# Swapping residues in an antibody against a ribonuclease P protein

The starting design was an antibody Fv with no reliably predicted position on its target, the protein component of ribonuclease P from unclassified Gammaproteobacteria. All structures and outcomes here were inferred by computation, not measured.

Target sequence: MGKELTLSKNLRRKKLTKEMFGWSVFSVTSEVSVFFNTNNDNKNSILVSIPKKAVKEAHKRNLLRRKTKEVFRLNAKREKTIDYLVRFNKFAEGFEGSLEDFFKNV

Starting design: VH: QVQLQESGPGLVAPSQSLSITCTVSGFSLTRYNVNWVRQPPGKGLEWLGMIMGSDYTEYNSALKSRLSISKDNSKSQVFLKMNSLHTDDTARYYCARTEMGYLAYWGQGTTLTVSS VL: DIVLTQSPASLSASVGETVTITCRASGNLGLNVAWYQQKQGKSPQLLVYSASNLADGVPSRFSGSGSGTQYSLKINSLQPEDFGSYYCQHNYYNLLTFGGGTKLEIK

Folding the sequences together gives this model.
Amino acid sequence: MGKELTLSKNLRRKKLTKEMFGWSVFSVTSEVSVFFNTNNDNKNSILVSIPKKAVKEAHKRNLLRRKTKEVFRLNAKREKTIDYLVRFNKFAEGFEGSLEDFFKNV
Amino acid sequence: QVQLQESGPGLVAPSQSLSITCTVSGFSLTRYNVNWVRQPPGKGLEWLGMIMGSDYTEYNSALKSRLSISKDNSKSQVFLKMNSLHTDDTARYYCARTEMGYLAYWGQGTTLTVSS
Amino acid sequence: DIVLTQSPASLSASVGETVTITCRASGNLGLNVAWYQQKQGKSPQLLVYSASNLADGVPSRFSGSGSGTQYSLKINSLQPEDFGSYYCQHNYYNLLTFGGGTKLEIK
């Protein structure tokens, strides 16, 4: 019974942690970087980090999140089991193609 | 704070195997990547490979057939093993931790001499 | 594999001079290049990441630039403590490669 509760921690929602910045990284554009790490969860995951000082307007942050998650959904290789952190340092346009290429080559 | 320290045998004969240990403190090996880099005397840096928090490993393609990286998370130790040693493997061996995807924290290195 | 070629292999300069070290890649790396300094007998230290970002604690007289296949490290107003070797390094996804290094000797 206690092990079932412990095993369920793989179902927890991902949150930004300082350890993620110790992962492998690839600068997709000058505005967008991807930190990534192989996991043992049998699936890919994504977290999108857009600090308010990088993009002040909430609707712009939400737009970037939606675009990023869509590129991830369409392009992340199902046979890979990787945790992704996509981080924006400012508002970016036209990053989707470069991000697609990243997911196809990682 | 974050510290890495390498220890190894110092002197090994050709054709034998090397084992070097990186002991870390100030961070968990389950959450950070650790890399191995070597430097022959008077020469440049050569990346050997890395191990992720998930135990996934990657190796320098030229050396992959002779290298093995493993770790013991509970002992905070990362191990580099290299088989079929040559005198050209004489070098200082470093372990280093990633930060922002680059090697921000380094050990002091340990010297391996491969000689008859 | 993407090869990094540094130039020059060595150079001598006086305190107060400005020097530039270059790194050329055999393939497009975008911004995925770092620079390291190694003083004699010491471990390497990260200076620049993602082509142009200074690592914490690095003096502003250091600057990195470049993208694609050409990268530079510039040291303005050279100081005695800048003596040593400099390496560029790429992080092509999970694979890392160092350049051959540049030895900077101060007159």

HC and LC mark the binder's heavy and light chains, each numbered sequentially rather than by an antibody scheme. Every variant was built on, and compared with, the best design so far, called the reference.

## 1. LC p.Tyr93Lys

LC Tyr93, in CDR-L3, had no assignable partners before this swap to lysine. Following it, the modelled complex was less stable, and the starting design stayed the reference. The binder still found no definite position, so contacts could not explain the loss.

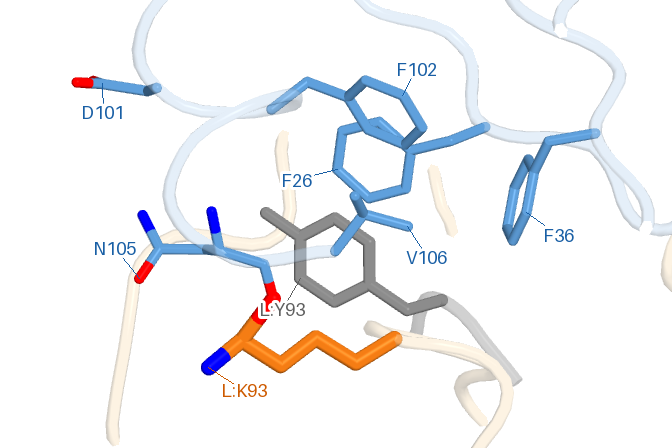
LC p.Tyr93Lys, with the old side chain gray, the new one orange, and target residues including Phe26 and Phe102 blue. Each close-up shows one of several predicted models, with close polar atoms joined by dashes; the text follows the consensus of the predictions, so the two can differ.

## 2. HC p.Tyr32Val

HC Tyr32, in CDR-H1 and likewise without known partners, became a smaller, branched valine. The predicted outcome was a large gain of affinity, making this variant the reference. The binder now settled into place, with HC Val32 against target Glu19 and Gly22 in a helix. These contacts alone did not explain why it settled.

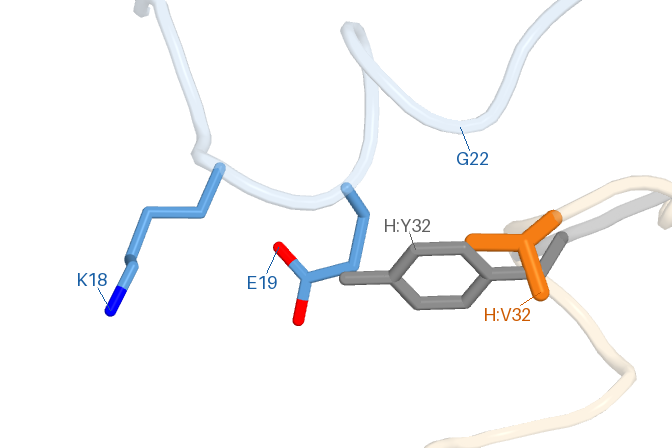
HC p.Tyr32Val with target Lys18, Glu19 and Gly22.

## 3. LC p.Leu31Thr

LC Leu31, in CDR-L1, rested against target Thr29 and Ser30. Modelling suggested that threonine might leave the binder about equally potent, and the reference was kept. LC Thr31 only grazed target Ser27, Thr29 and Ser30, and LC Ser50 lost its hydrogen bond to target Ser27. Apparently neither that bond nor leucine's packing was essential.

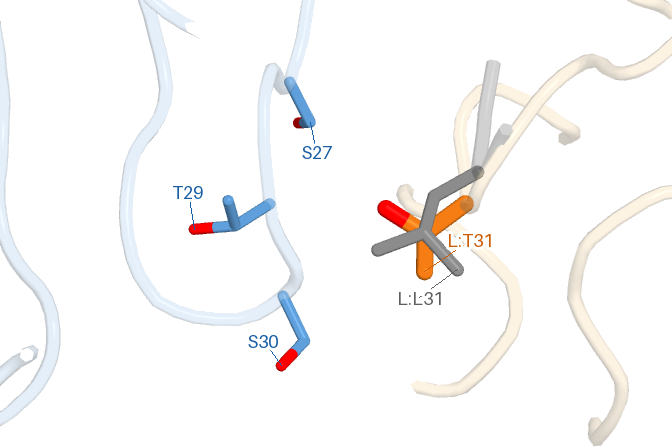
LC p.Leu31Thr with target Ser27, Thr29 and Ser30.

## 4. LC p.Tyr93Trp

Tryptophan replaced LC Tyr93, which now lay against target Phe26, Phe102, Asn105 and Val106. Of the two designs, the better predicted binder was the reference. Tryptophan reached the same residues, and HC Ser54 gained packing and a hydrogen bond with target Thr38. The contacts left the loss unexplained, though the larger ring may have fitted this mostly hydrophobic patch less well.

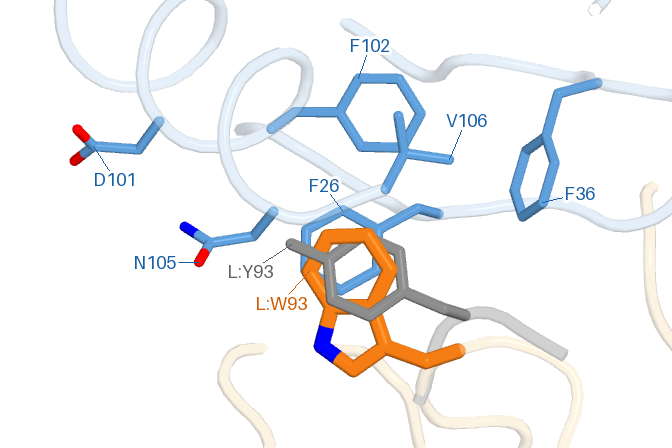
LC p.Tyr93Trp with target Phe26, Phe102, Asn105 and Val106.

## 5. LC p.Ser50Tyr and LC p.Asn94Gly

LC Ser50, in CDR-L2, hydrogen-bonded to target Ser27, while LC Asn94, in CDR-L3, bonded to target Ser24 and leaned on Phe36. Following both swaps, the computed complex was less stable, and neither was kept.

LC Tyr50 merely brushed target Val25, Ser27 and Ser33, and LC Gly94 hardly reached its former partners. HC Ser54 gained packing on target Thr38, but HC Tyr102 lost it on target Val25, as did LC Tyr93 on target Val106. Either swap could have loosened the fit along the target's strands.

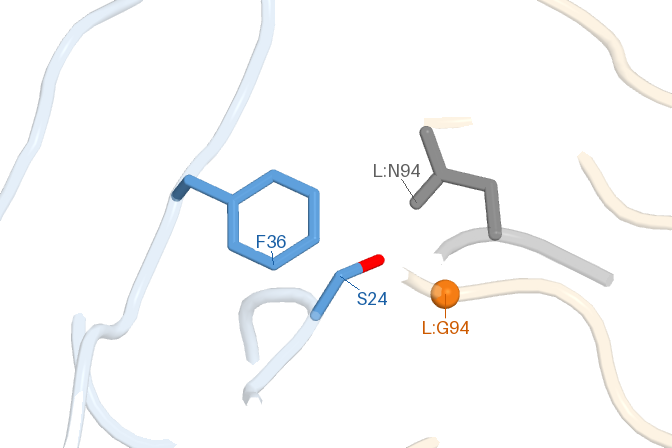
LC p.Asn94Gly with target Ser24 and Phe36.

## 6. LC p.Tyr93Glu

Glutamate replaced the LC Tyr93 ring that covered target Phe26, Phe102, Asn105 and Val106. The prediction was a large loss of affinity, so tyrosine stayed. The binder could no longer be placed reliably, plausibly because burying a charge among nonpolar side chains is costly.

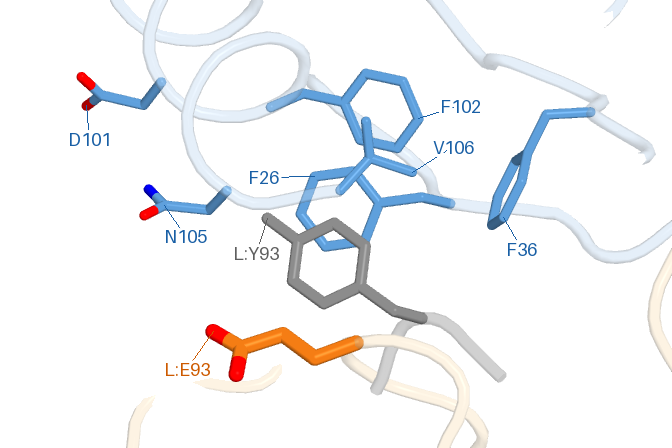
LC p.Tyr93Glu with target Phe26, Asp101, Phe102 and Val106.

## 7. HC p.Val32Tyr and HC p.Met100Phe

HC Val32 touched target Glu19 and Gly22. HC Met100, in CDR-H3, lay against target Phe21 and Phe35 and shared a backbone hydrogen bond with the former. The swaps were predicted to render the binder less potent and were dropped.

Both new residues kept those contacts. HC Gly101 gained a backbone bond with target Trp23, while HC Arg31 and Asn33 lost contacts around target Gly22 and Trp23. The added bulk may have shifted the loops, but neither swap could be blamed alone.

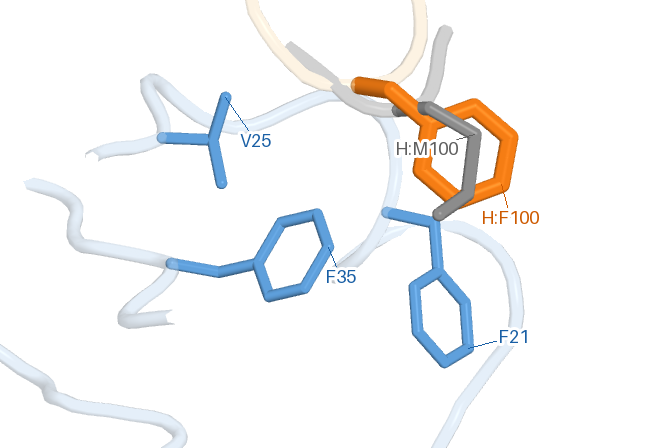
HC p.Met100Phe with target Phe21, Val25 and Phe35.

## 8. HC p.Val32Tyr and HC p.Met52Gln

HC Val32, beside target Glu19 and Gly22, again reverted to tyrosine, while glutamine replaced HC Met52, which lay in CDR-H2 against target Asn37 and Thr38. Of the two designs, the better predicted binder was the variant, which became the reference.

HC Tyr32 kept valine's partners. HC Gln52 hydrogen-bonded to target Asn37 and the Thr38 backbone. HC Asn33 left target Gly22 and Trp23 to bond with Asn37, HC Arg31 lost its bond to target Trp23, and HC Ser54 gained one to target Asn40. Only HC Gln52 now differed from the start, so it accounted for the advance over that design, probably because an amide can make hydrogen bonds that methionine cannot.

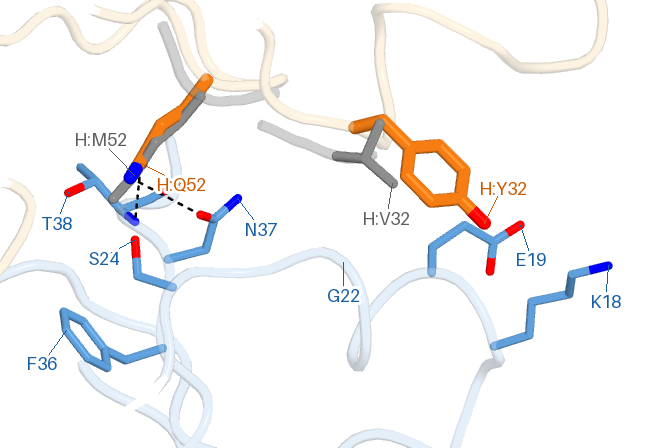
HC p.Met52Gln and HC p.Val32Tyr with target Glu19, Gly22, Asn37 and Thr38.

## 9. HC p.Tyr32His and LC p.Asn32Ser

HC Tyr32 rested on target Glu19 and Gly22. LC Asn32, in CDR-L1, met target Phe26 and Ser27 and bonded to the latter's backbone. Following the swaps, the modelled complex was far less stable, and the reference stood. No dependable arrangement remained. Serine may have been too short for the backbone bond, though histidine could also have contributed.

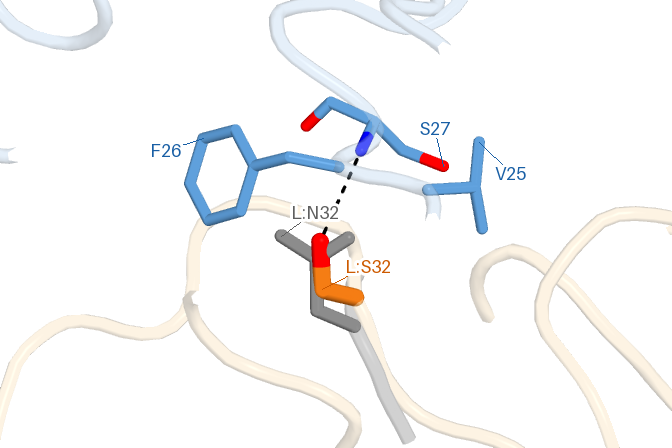
LC p.Asn32Ser with target Val25, Phe26 and Ser27.

## 10. HC p.Arg31Gly and HC p.Asn33Asp

In CDR-H1, HC Arg31 lay against target Glu19, and HC Asn33 bonded to target Asn37. The predicted result of swapping both was a steep loss of affinity, so neither was retained.

HC Gly31 scarcely reached the target. HC Asp33 turned to target Trp23 and Ser24, while HC Gln52 traded its bond to target Asn37 for one to Thr38. Removing a positive charge beside a glutamate, disturbing the amide network, or both, may have been responsible.

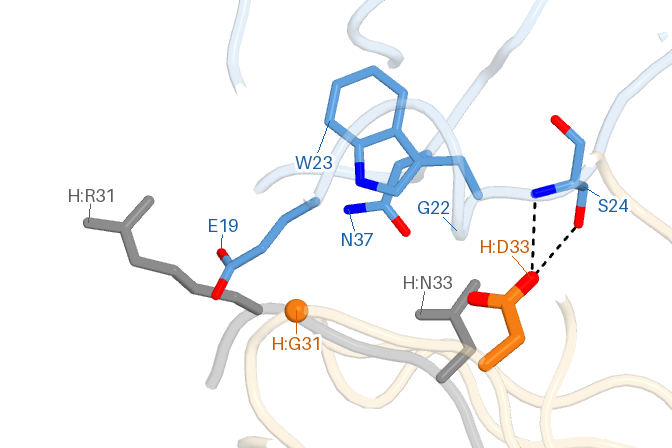
HC p.Asn33Asp and HC p.Arg31Gly with target Glu19, Trp23, Ser24 and Asn37.

## 11. HC p.Ser54Tyr and HC p.Tyr56Phe

In CDR-H2, HC Ser54 bonded to the target's Thr38 backbone and Asn40 and touched Asn39, while HC Tyr56 rested on target Thr38. The swaps were expected to leave the binder far less potent and were discarded. HC Phe56 kept its contact, and HC Tyr54 covered serine's partners without its hydrogen bonds. Packing may have been a poor substitute, although the swaps were not tested separately.

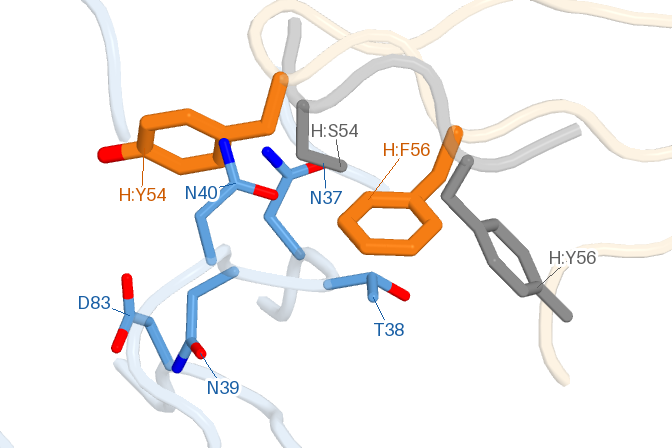
HC p.Ser54Tyr and HC p.Tyr56Phe with target Thr38, Asn39 and Asn40.

## 12. LC p.Gly30Ile

LC Gly30, in CDR-L1, had no lasting contact with the target. Between the reference and the isoleucine variant, the better computed binder was the variant, which was carried forward. LC Ile30 packed against target Thr29 and LC Asn94 regained target Phe36, though LC Ser50 lost its bond to target Ser27. The new side chain probably buried surface that glycine could not reach.

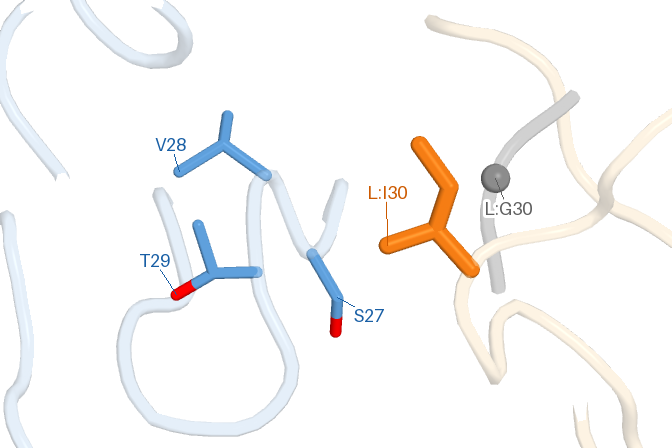
LC p.Gly30Ile with target Ser27, Val28 and Thr29.

## 13. HC p.Ser54Gly and LC p.Tyr92His

HC Ser54 held the target from Thr38 to Asn40, and LC Tyr92, in CDR-L3, lay on target Phe26. Following these swaps, the predicted complex was much less stable, leaving the reference unchanged.

HC Gly54 made only a backbone bond with target Thr38, and LC His92 just skimmed target Phe26. HC Asn33 and Gln52 both abandoned target Asn37 for Ser24. The loss could have reflected this rearrangement, weaker aromatic packing, or both.

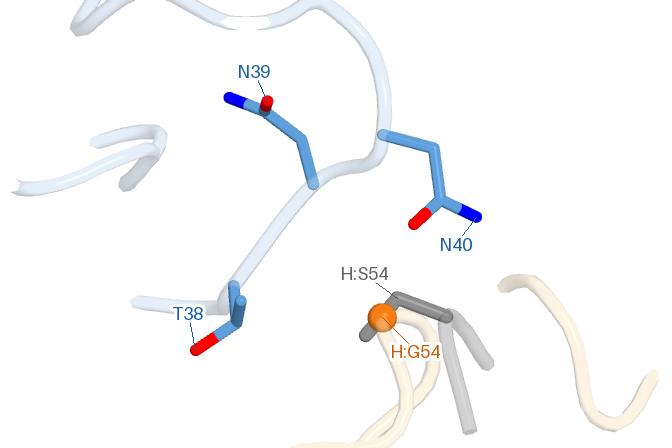
HC p.Ser54Gly with target Thr38, Asn39 and Asn40.

## 14. HC p.Gln52Tyr

HC Gln52 bonded to target Asn37 and the Thr38 backbone. For tyrosine, the computed outcome was a large loss of affinity, so glutamine stayed. The ring touched both residues but bonded to neither, and HC Asn33 again switched from target Asn37 to Ser24. As with methionine, packing alone seemed insufficient at this polar site.

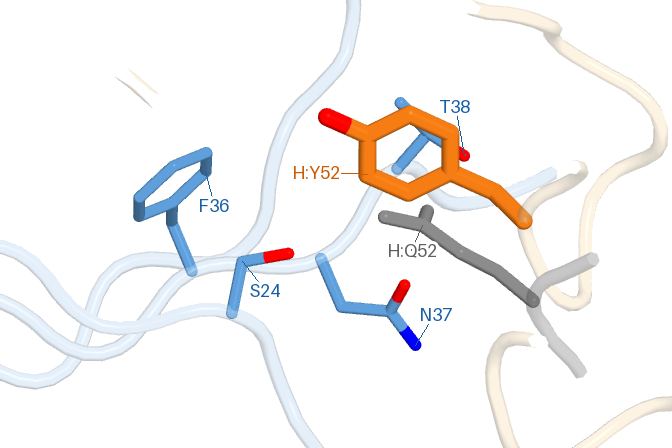
HC p.Gln52Tyr with target Ser24, Asn37 and Thr38.

## 15. HC p.Thr98Ile and LC p.Tyr93Arg

HC Thr98, in CDR-H3, bonded to the backbone of target Gly22, while LC Tyr93 occupied its hydrophobic patch. Modelling indicated that the swaps might make the binder far less potent, and both were set aside.

HC Ile98 touched target Gly22 without bonding. LC Arg93 reached the target's Asn105 backbone and Val106 but lost Phe26 and Phe102. Losing the ring was a plausible cause, given the earlier swaps there, but isoleucine's share was unknown.

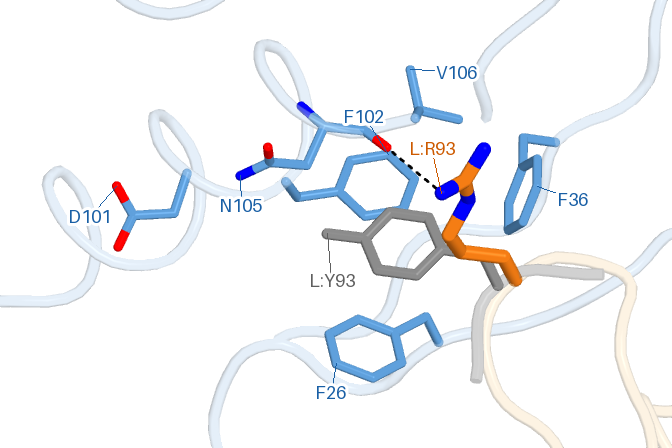
LC p.Tyr93Arg with target Phe26, Phe102, Asn105 and Val106.

## 16. HC p.Thr98Ala and LC p.Leu31Thr

HC Thr98 still bonded to target Gly22, and LC Leu31 leaned on target Ser30. Of the two designs, the better predicted binder was the variant, and both swaps were kept.

HC Ala98 only grazed target Gly22, LC Thr31 lightly met target Ser27 and Ser30, and HC Tyr32 lost its packing on target Gly22. These contacts did not explain the gain. The earlier neutral result for LC p.Leu31Thr pointed toward alanine, but came from a different reference.

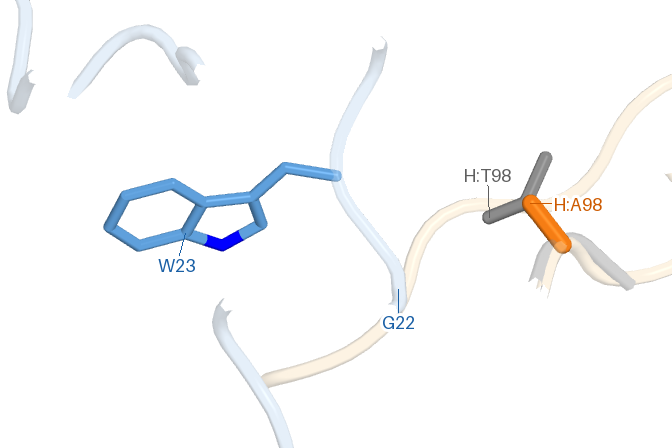
HC p.Thr98Ala with target Gly22 and Trp23.

## The final design and what the target wants

The best design carried HC p.Met52Gln, HC p.Thr98Ala, LC p.Gly30Ile and LC p.Leu31Thr. It was predicted to bind far better than the start, through a confidently modelled interface.

Final design: VH: QVQLQESGPGLVAPSQSLSITCTVSGFSLTRYNVNWVRQPPGKGLEWLGMIQGSDYTEYNSALKSRLSISKDNSKSQVFLKMNSLHTDDTARYYCARAEMGYLAYWGQGTTLTVSS VL: DIVLTQSPASLSASVGETVTITCRASGNLITNVAWYQQKQGKSPQLLVYSASNLADGVPSRFSGSGSGTQYSLKINSLQPEDFGSYYCQHNYYNLLTFGGGTKLEIK

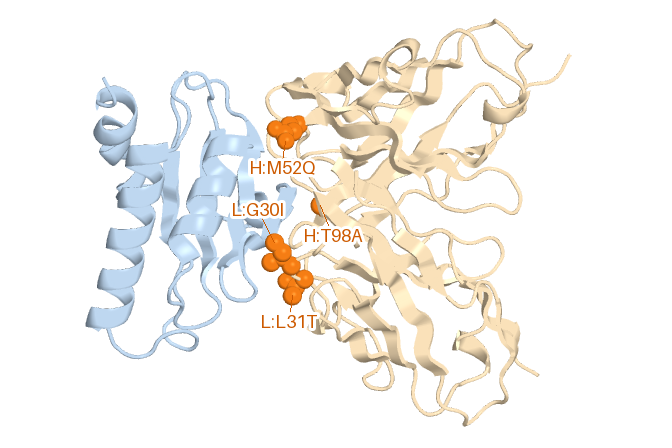
The final complex, with the target pale blue, the binder pale orange and side chains differing from the start as orange spheres.

Along target Asn37 to Asn40, the predictions favored hydrogen bonding from amides at HC 33 and 52 and serine at HC 54. Around target Phe26 and Phe102, they favored aromatic packing by LC Tyr93, with LC Tyr92 alongside. On the target's strand from Ser24 to Thr29, the preferred design used LC Asn32, Asn91 and Asn94 for hydrogen bonds and hydrophobic LC Ile30 for packing. At the target's helix, HC Arg31 formed a salt bridge with target Glu19, HC Met100 and Gly101 bonded to the target's Phe21 backbone, and a small residue sufficed at HC 98.

The predictions disfavored charge or a larger ring at LC 93, and side chains at HC 52 that packed without bonding. More tentatively, because the evidence came from paired swaps, they disfavored replacing the interface asparagines or HC Ser54.